The target was a DUF1330 domain-containing protein from Alphaproteobacteria, with this sequence: MVQDTGFIDPDRANFDRFKALPRDTPIHMLNLVRFRPLAVYPAGHPLADKGLTGAQAYREYMRTIQPVLERAGGRIAWSGGFECVVTGPAEWPWDETFVMAYPDALSFLGMIKDPDYAPVVVHRQAAVADSRLVRFSPQNRTPG

The starting minibinder had 69 residues: DIEETPEEDAKLSDAFYKYIEDKEGIPQEDIIVLFAVARKDSYIVWVWDKKEGAIAQITVPKEEAAKYA

The predicted pose of the binder on its target:
Amino acid sequence: MVQDTGFIDPDRANFDRFKALPRDTPIHMLNLVRFRPLAVYPAGHPLADKGLTGAQAYREYMRTIQPVLERAGGRIAWSGGFECVVTGPAEWPWDETFVMAYPDALSFLGMIKDPDYAPVVVHRQAAVADSRLVRFSPQNRTPG
Amino acid sequence: DIEETPEEDAKLSDAFYKYIEDKEGIPQEDIIVLFAVARKDSYIVWVWDKKEGAIAQITVPKEEAAKYA
Repeated sequence: MVQDTGFIDPDRANFDRFKALPRDTPIHMLNLVRFRPLAVYPAGHPLADKGLTGAQAYREYMRTIQPVLERAGGRIAWSGGFECVVTGPAEWPWDETFVMAYPDALSFLGMIKDPDYAPVVVHRQAAVADSRLVRFSPQNRTPG
Repeated sequence: DIEETPEEDAKLSDAFYKYIEDKEGIPQEDIIVLFAVARKDSYIVWVWDKKEGAIAQITVPKEEAAKYA
């Protein structure tokens, strides 16, 4: 099967690798997100016929996920507004770039388990045309 | 509720995929088993449903999981 260029859902092999890594050490989750021009909600959803853009739907996602993130101990470790590429291809297709810190991988999984997560994630699915979600261990490196 | 260890997750994960396909009629390629919580007689399994773009919970009896393990 030719791989779809829009990556929205988790990958089985990648998620299995994620689960096999240490579950009790701090993690940083890099998020790269490209929005749909127009949000696509399931039929019958209250927002399905409101004409929201992908950006507007993603803002709704970030607003509504805030209590769920807080309970999981998630916080924004870094976020940036793209300006230009200095080294590499000039194209940068991501509308949002940020890093979420979680106390550990179990906390991240606990977010998904939260009963309030499922109704919130519909906004992300409505908003996103392409994405990357990448796990890093936090490092405290001094330059030099 | 008690989350499984990484080793238990790996062994049970294949069983969950098989059970869900056979008993719920959902092809393995259409879902991602995220994790499970063990109860007295069952597992509660969180799955990502790729076609629906949503999270679902599926109860798998332990005796059924054992048949697929």

The site spanned several target helices and loops, combining nonpolar residues such as Pro10, Phe15, Leu109 and Ile112 with the basic Arg12, Lys19, Arg23 and Lys113. All structures and binding effects described here were computed, not measured. Each trial made one or more replacements in the best design so far and was compared with it.

## Trial 1: Trp48

Were the binder to take on p.Trp48Arg, the predicted result would be a loss of binding. On strand 2, the tryptophan had packed against target Asp9, Pro10, Val121 and Gln125 and hydrogen-bonded to that aspartate. The arginine variant could not be placed reliably, perhaps because a flexible, charged chain was a poor substitute for the broad ring. Trp48 stayed.

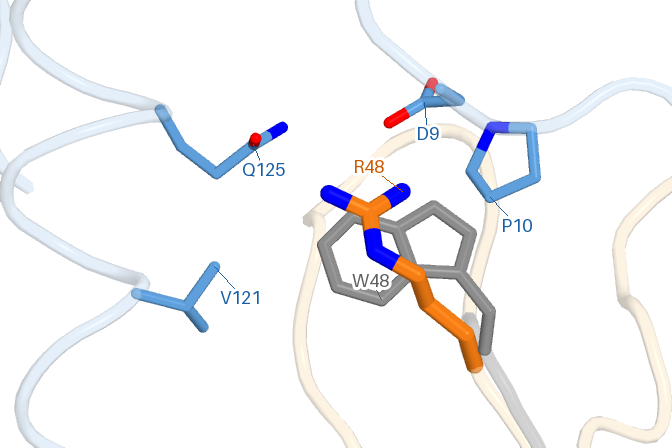
The p.Trp48Arg variant laid onto the earlier pose, with the old side chain gray, the new one orange, and target Asp9, Pro10, Val121 and Gln125 blue. Dashes in these pictures mark polar contacts in a single prediction; the text counts only contacts that most of the models share.

## Trial 2: Pro6

The way I saw it, p.Pro6Asn was a non-event for predicted binding. The helix 1 proline had only grazed target Lys19 and Arg23, and asparagine merely brushed Arg23, so little seemed to be at stake. Proline was retained.

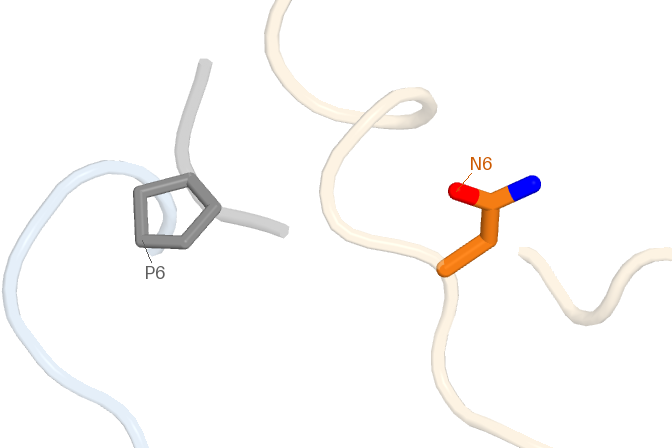
The p.Pro6Asn replacement, with the old binder laid onto the new pose.

## Trial 3: Tyr17

Modelling placed p.Tyr17Glu below the best design so far. The helix 1 tyrosine had rested against target Arg12. Glutamate might seem a natural partner for arginine, but no dependable binding arrangement emerged, suggesting that the ring offered packing that charge could not replace. Tyr17 was kept.

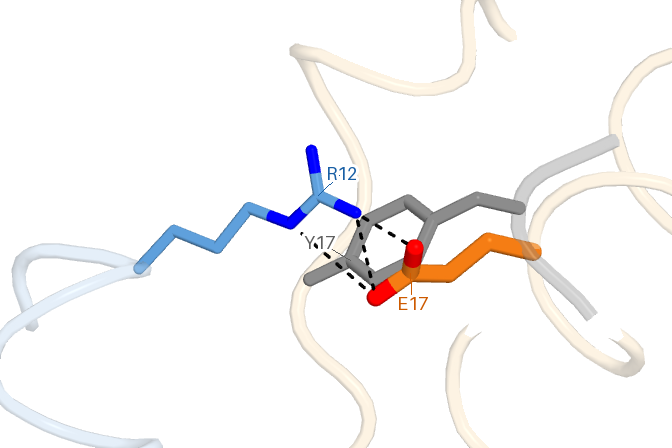
The p.Tyr17Glu replacement beside target Arg12.

## Trial 4: Glu3

With p.Glu3Tyr, the computed result was essentially no change in binding. This residue in the N-terminal loop exchanged a salt bridge to target Lys113 for glancing contact with Lys19 and Arg23. The bridge thus looked dispensable, although glutamate stayed.

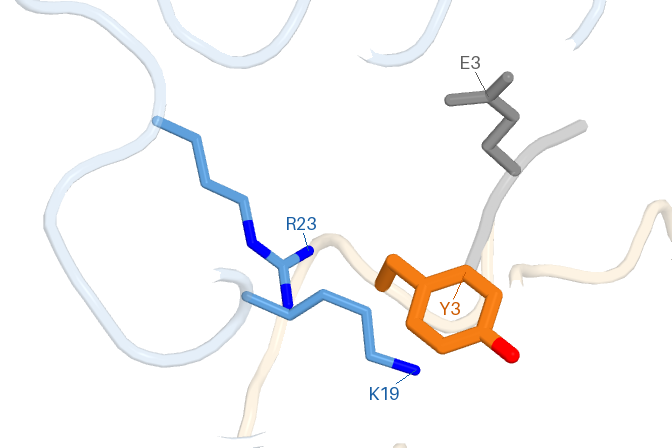
The p.Glu3Tyr replacement with target Lys19 and Arg23, the old binder laid onto the new pose.

## Trial 5: Val33

I read p.Val33Gln as a loss for predicted binding. Valine, on strand 1, had made a backbone hydrogen bond to target Lys19, whereas the variant had no trustworthy placement. Glutamine has the same backbone, so I suspected that its longer, polar side chain fitted poorly. Valine remained.

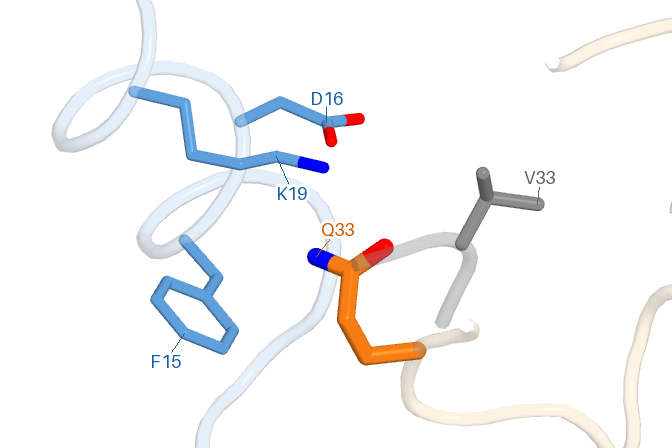
The p.Val33Gln replacement with target Phe15, Asp16 and Lys19.

## Trial 6: Glu4

The prediction put p.Glu4Leu above the best design so far. This loop position kept its backbone hydrogen bond to target Arg23, and the new contacts arose elsewhere: binder Glu3 packed against target Leu106, and binder Leu34 and Trp46 against target Ile112. Leucine may have helped indirectly, by letting the binder settle against these nonpolar residues. It was carried forward.

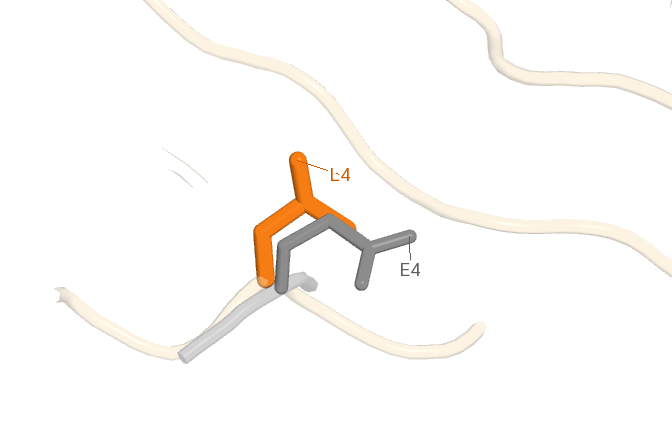
The p.Glu4Leu replacement, with no target residue near enough to draw.

## Trial 7: Ile32

When the binder took on p.Ile32Asn, predicted binding weakened. The strand 1 isoleucine had lain against target Pro10 and Arg12. Asparagine still touched Pro10 and hydrogen-bonded to its backbone, but let go of Arg12, while binder Trp48 lost its own Pro10 contact. The new bond apparently did not repay the lost packing, and the replacement was dropped.

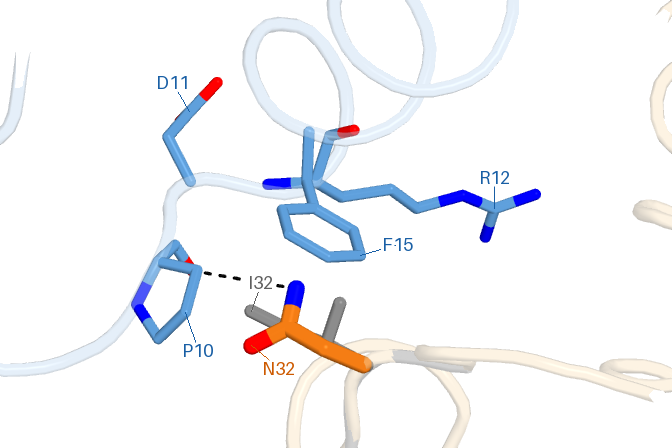
The p.Ile32Asn replacement among target Pro10, Asp11, Arg12 and Phe15.

## Trial 8: Glu3

To my eye, p.Glu3Asp was a gain for modelled binding. The shorter acid preserved both the salt bridge to target Lys113 and the packing against Leu106, which binder Phe35 now also reached. Removing a methylene may have drawn this region closer to the target helix. Asp3 joined Leu4 in the design.

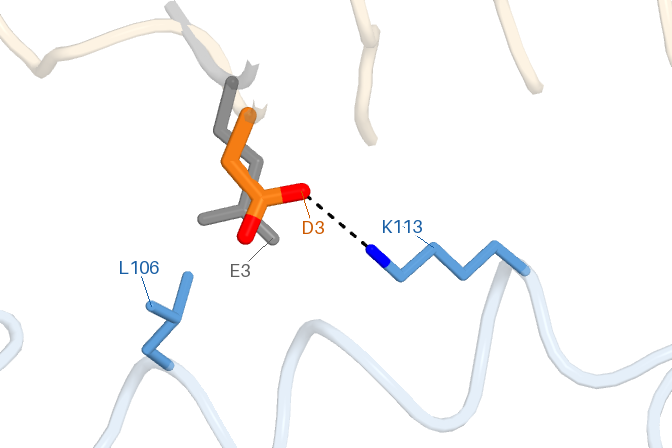
The p.Glu3Asp replacement with target Leu106 and Lys113.

## Trial 9: Gln28

The calculation ranked p.Gln28Trp above the best design so far. The loop glutamine had scarcely reached target Arg12, whereas tryptophan packed against it and made a backbone hydrogen bond to it. Aromatic rings suit arginine, which may have offset binder Tyr17 losing its packing there and binder Lys50 bringing a positive charge nearby. Trp28 was adopted.

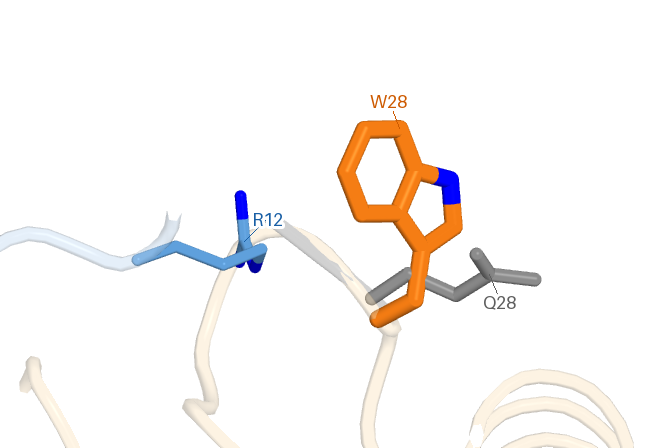
The p.Gln28Trp replacement beside target Arg12.

## Trial 10: Ile32 and Phe35

With p.Ile32Val/p.Phe35Val, the predicted result was an improvement in binding. Both strand 1 side chains shrank but stayed nonpolar. Val32 kept target Arg12 while releasing Pro10 and Asp11, and Val35 kept target Leu109 and Ile112 while trading Leu106 for Lys113.

Around target Arg12, binder Tyr17 regained its packing and Glu29 added a backbone hydrogen bond. Binder Leu34 reached target Pro10, though Trp46 lost target Ile112. The slimmer strand perhaps seated better, but neither replacement could be credited alone. Both were carried forward.

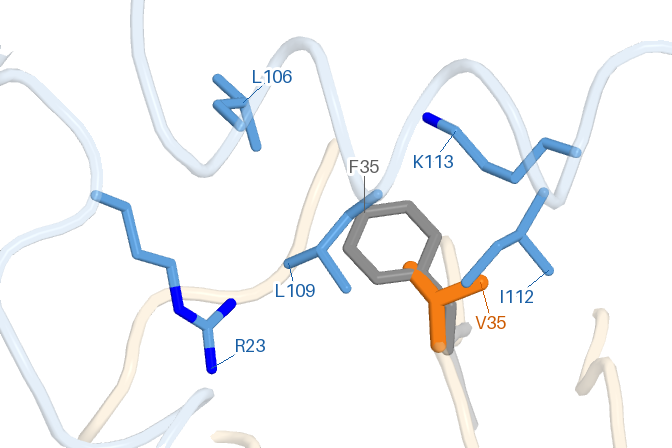
The p.Phe35Val replacement with target Arg23, Leu106, Leu109, Ile112 and Lys113.

## Trial 11: Asp3

As I saw it, p.Asp3Trp made little difference to computed binding. Tryptophan spread across target Leu106, Leu109, Gly110 and Lys113, but the Lys113 salt bridge disappeared, as did binder Glu29's backbone bond to target Arg12. Added packing and lost polar contacts may have cancelled. Asp3 stayed.

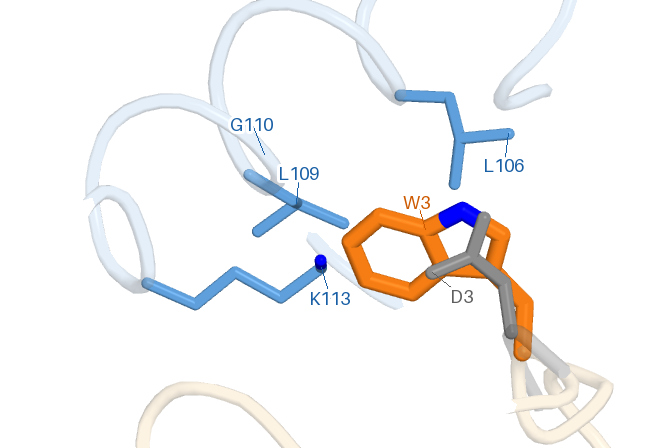
The p.Asp3Trp replacement with target Leu106, Leu109, Gly110 and Lys113.

## Trial 12: Trp28

Modelling placed the reversal p.Trp28Gln about level with the best design so far. Glutamine hardly touched target Arg12, which also lost hydrogen bonds with binder Tyr17, Glu29 and Ile31. However, binder Asp14 formed a salt bridge to that arginine, and Trp48 hydrogen-bonded to target Asp9. These alternatives may explain why tryptophan mattered less in this background, although it was retained.

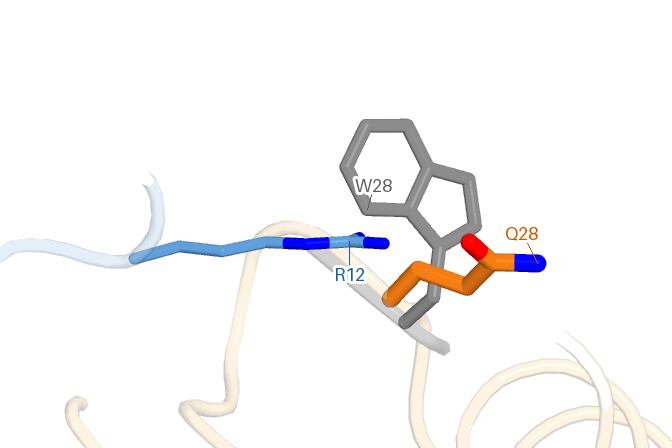
The p.Trp28Gln replacement beside target Arg12.

## Trial 13: Trp46 and Gln57

Were the binder to adopt p.Trp46Gly/p.Gln57Glu, weaker binding would be expected. Glycine removed Trp46's packing against target Lys113, and binder Glu29 lost its bond to target Arg12. Position 57, on strand 3, had no lasting target contact before or after. Losing the ring and loosening strand 2 seemed a plausible cause, but the pairing left that unproven. Neither was kept.

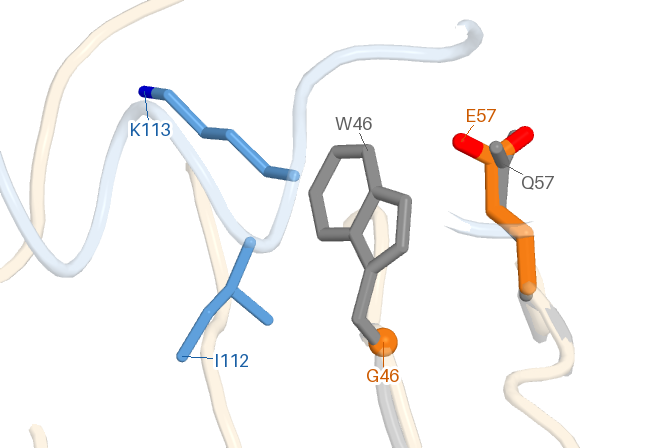
The p.Trp46Gly/p.Gln57Glu replacements with target Ile112 and Lys113.

## Trial 14: Val33

I took p.Val33Glu to be a large loss for predicted binding. The backbone bond to target Lys19 vanished, and glutamate lay against target Pro10, Phe15 and Ile112, where burying a charge was probably costly. Binder Tyr17, Glu29 and Val32 each lost an interaction with target Arg12. New packing by binder Pro6, Val35 and Trp46 evidently could not compensate, and valine stayed.

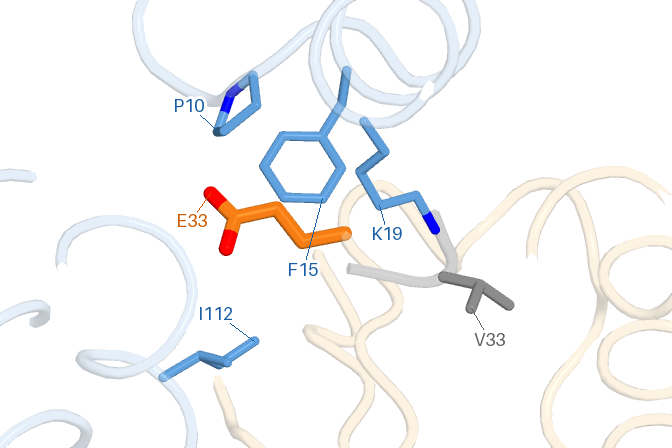
The p.Val33Glu replacement among target Pro10, Phe15, Lys19 and Ile112.

## Trial 15: Tyr17 and Trp48

The prediction put p.Tyr17Asp/p.Trp48His below the best design so far. Asp17 made a salt bridge to target Arg12 in place of tyrosine's packing and hydrogen bond. His48 touched and hydrogen-bonded to target Asp9 but no longer covered Pro10, Val121 or Gln125. Elsewhere, binder Glu29 and Lys50 disengaged from target Arg12, and Trp46 regained target Ile112. Reduced aromatic surface was a likely cause, though the two effects could not be separated. Both were discarded.

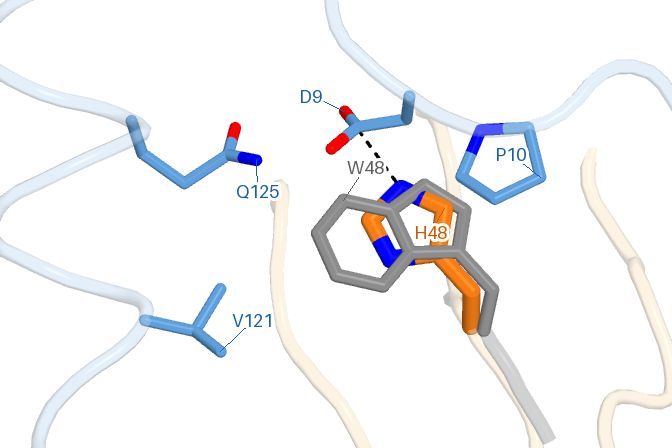
The p.Trp48His replacement with target Asp9, Pro10, Val121 and Gln125.

## Trial 16: Glu29

When the binder took on p.Glu29Gln, modelled binding hardly changed. Either loop residue made a backbone hydrogen bond to target Arg12, so the side chain's charge appeared unimportant. Glutamate remained.

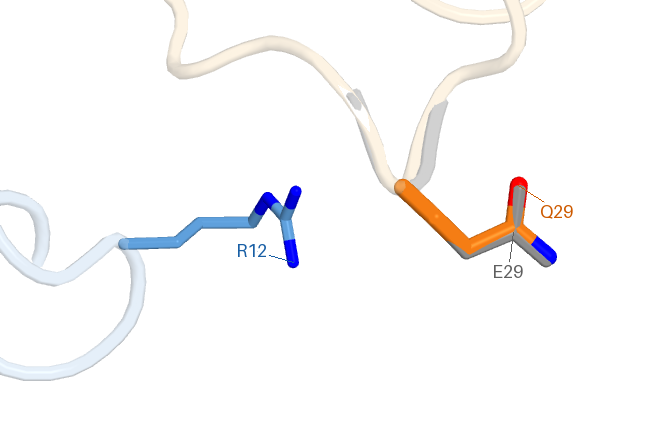
The p.Glu29Gln replacement beside target Arg12.

## Trial 17: Gln57

In my reading, p.Gln57Lys was neutral for predicted binding. Neither side chain engaged the target consistently from strand 3, which probably explained the tolerance of an added charge. Glutamine was kept.

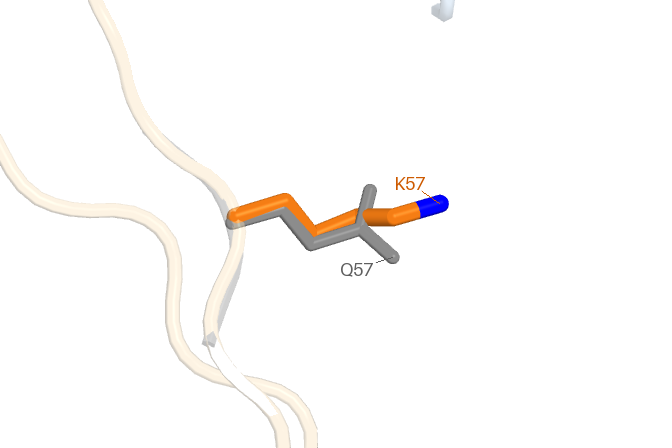
The p.Gln57Lys replacement, with no target residue close enough to show.

## Trial 18: Val33

The calculation placed p.Val33Lys far below the best design so far. Where valine had made its backbone bond to target Lys19, lysine left no credible bound arrangement. With glutamine and glutamate also disfavored, I inferred that this spot resisted long polar side chains, especially those carrying either charge. Val33 stayed.

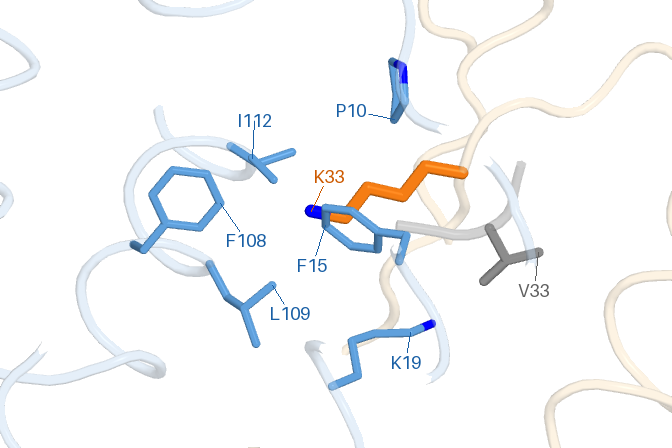
The p.Val33Lys variant laid onto the earlier pose, with target Pro10, Phe15, Lys19, Phe108, Leu109 and Ile112.

## The resulting design

The best design overall carried p.Glu3Asp/p.Glu4Leu/p.Gln28Trp/p.Ile32Val/p.Phe35Val. It was predicted to bind far better than the start, with a confidently modelled interface.

Its sequence was: DIDLTPEEDAKLSDAFYKYIEDKEGIPWEDIVVLVAVARKDSYIVWVWDKKEGAIAQITVPKEEAAKYA

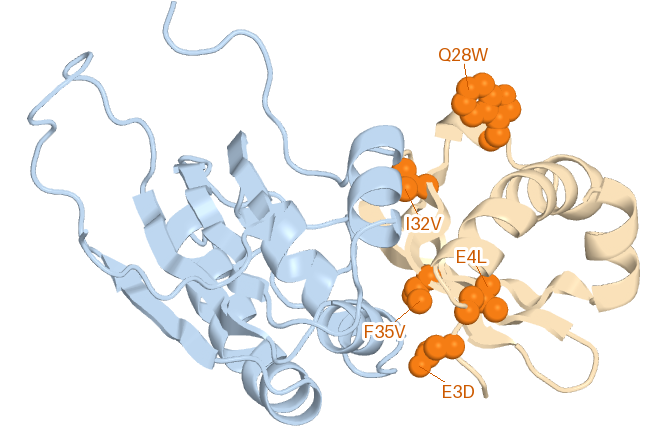
The whole final complex, with the target pale blue, the binder pale orange, and side chains that differ from the start as orange spheres.

The predictions favored a nonpolar binder strand at positions 32 to 35, packing against the target from Pro10 and Phe15 across to Leu109 and Ile112, with backbone bonds from Val33 and Leu34 to target Lys19. Around it they favored aromatic side chains: Tyr17 against target Arg12, Trp48 across target Asp9, Pro10, Val121 and Gln125, and, less certainly, Trp46 against target Lys113.

In the binder's loops, leucine was preferred to glutamate at position 4, and aspartate to glutamate at position 3, where tryptophan did about as well as aspartate. The benefit of Trp28 depended on its background, while positions 6, 29 and 57 tolerated the single replacements tried. The predictions argued against exchanging interface rings for charged or smaller residues, against a polar side chain at position 32, and most strongly against a charge of either sign at position 33.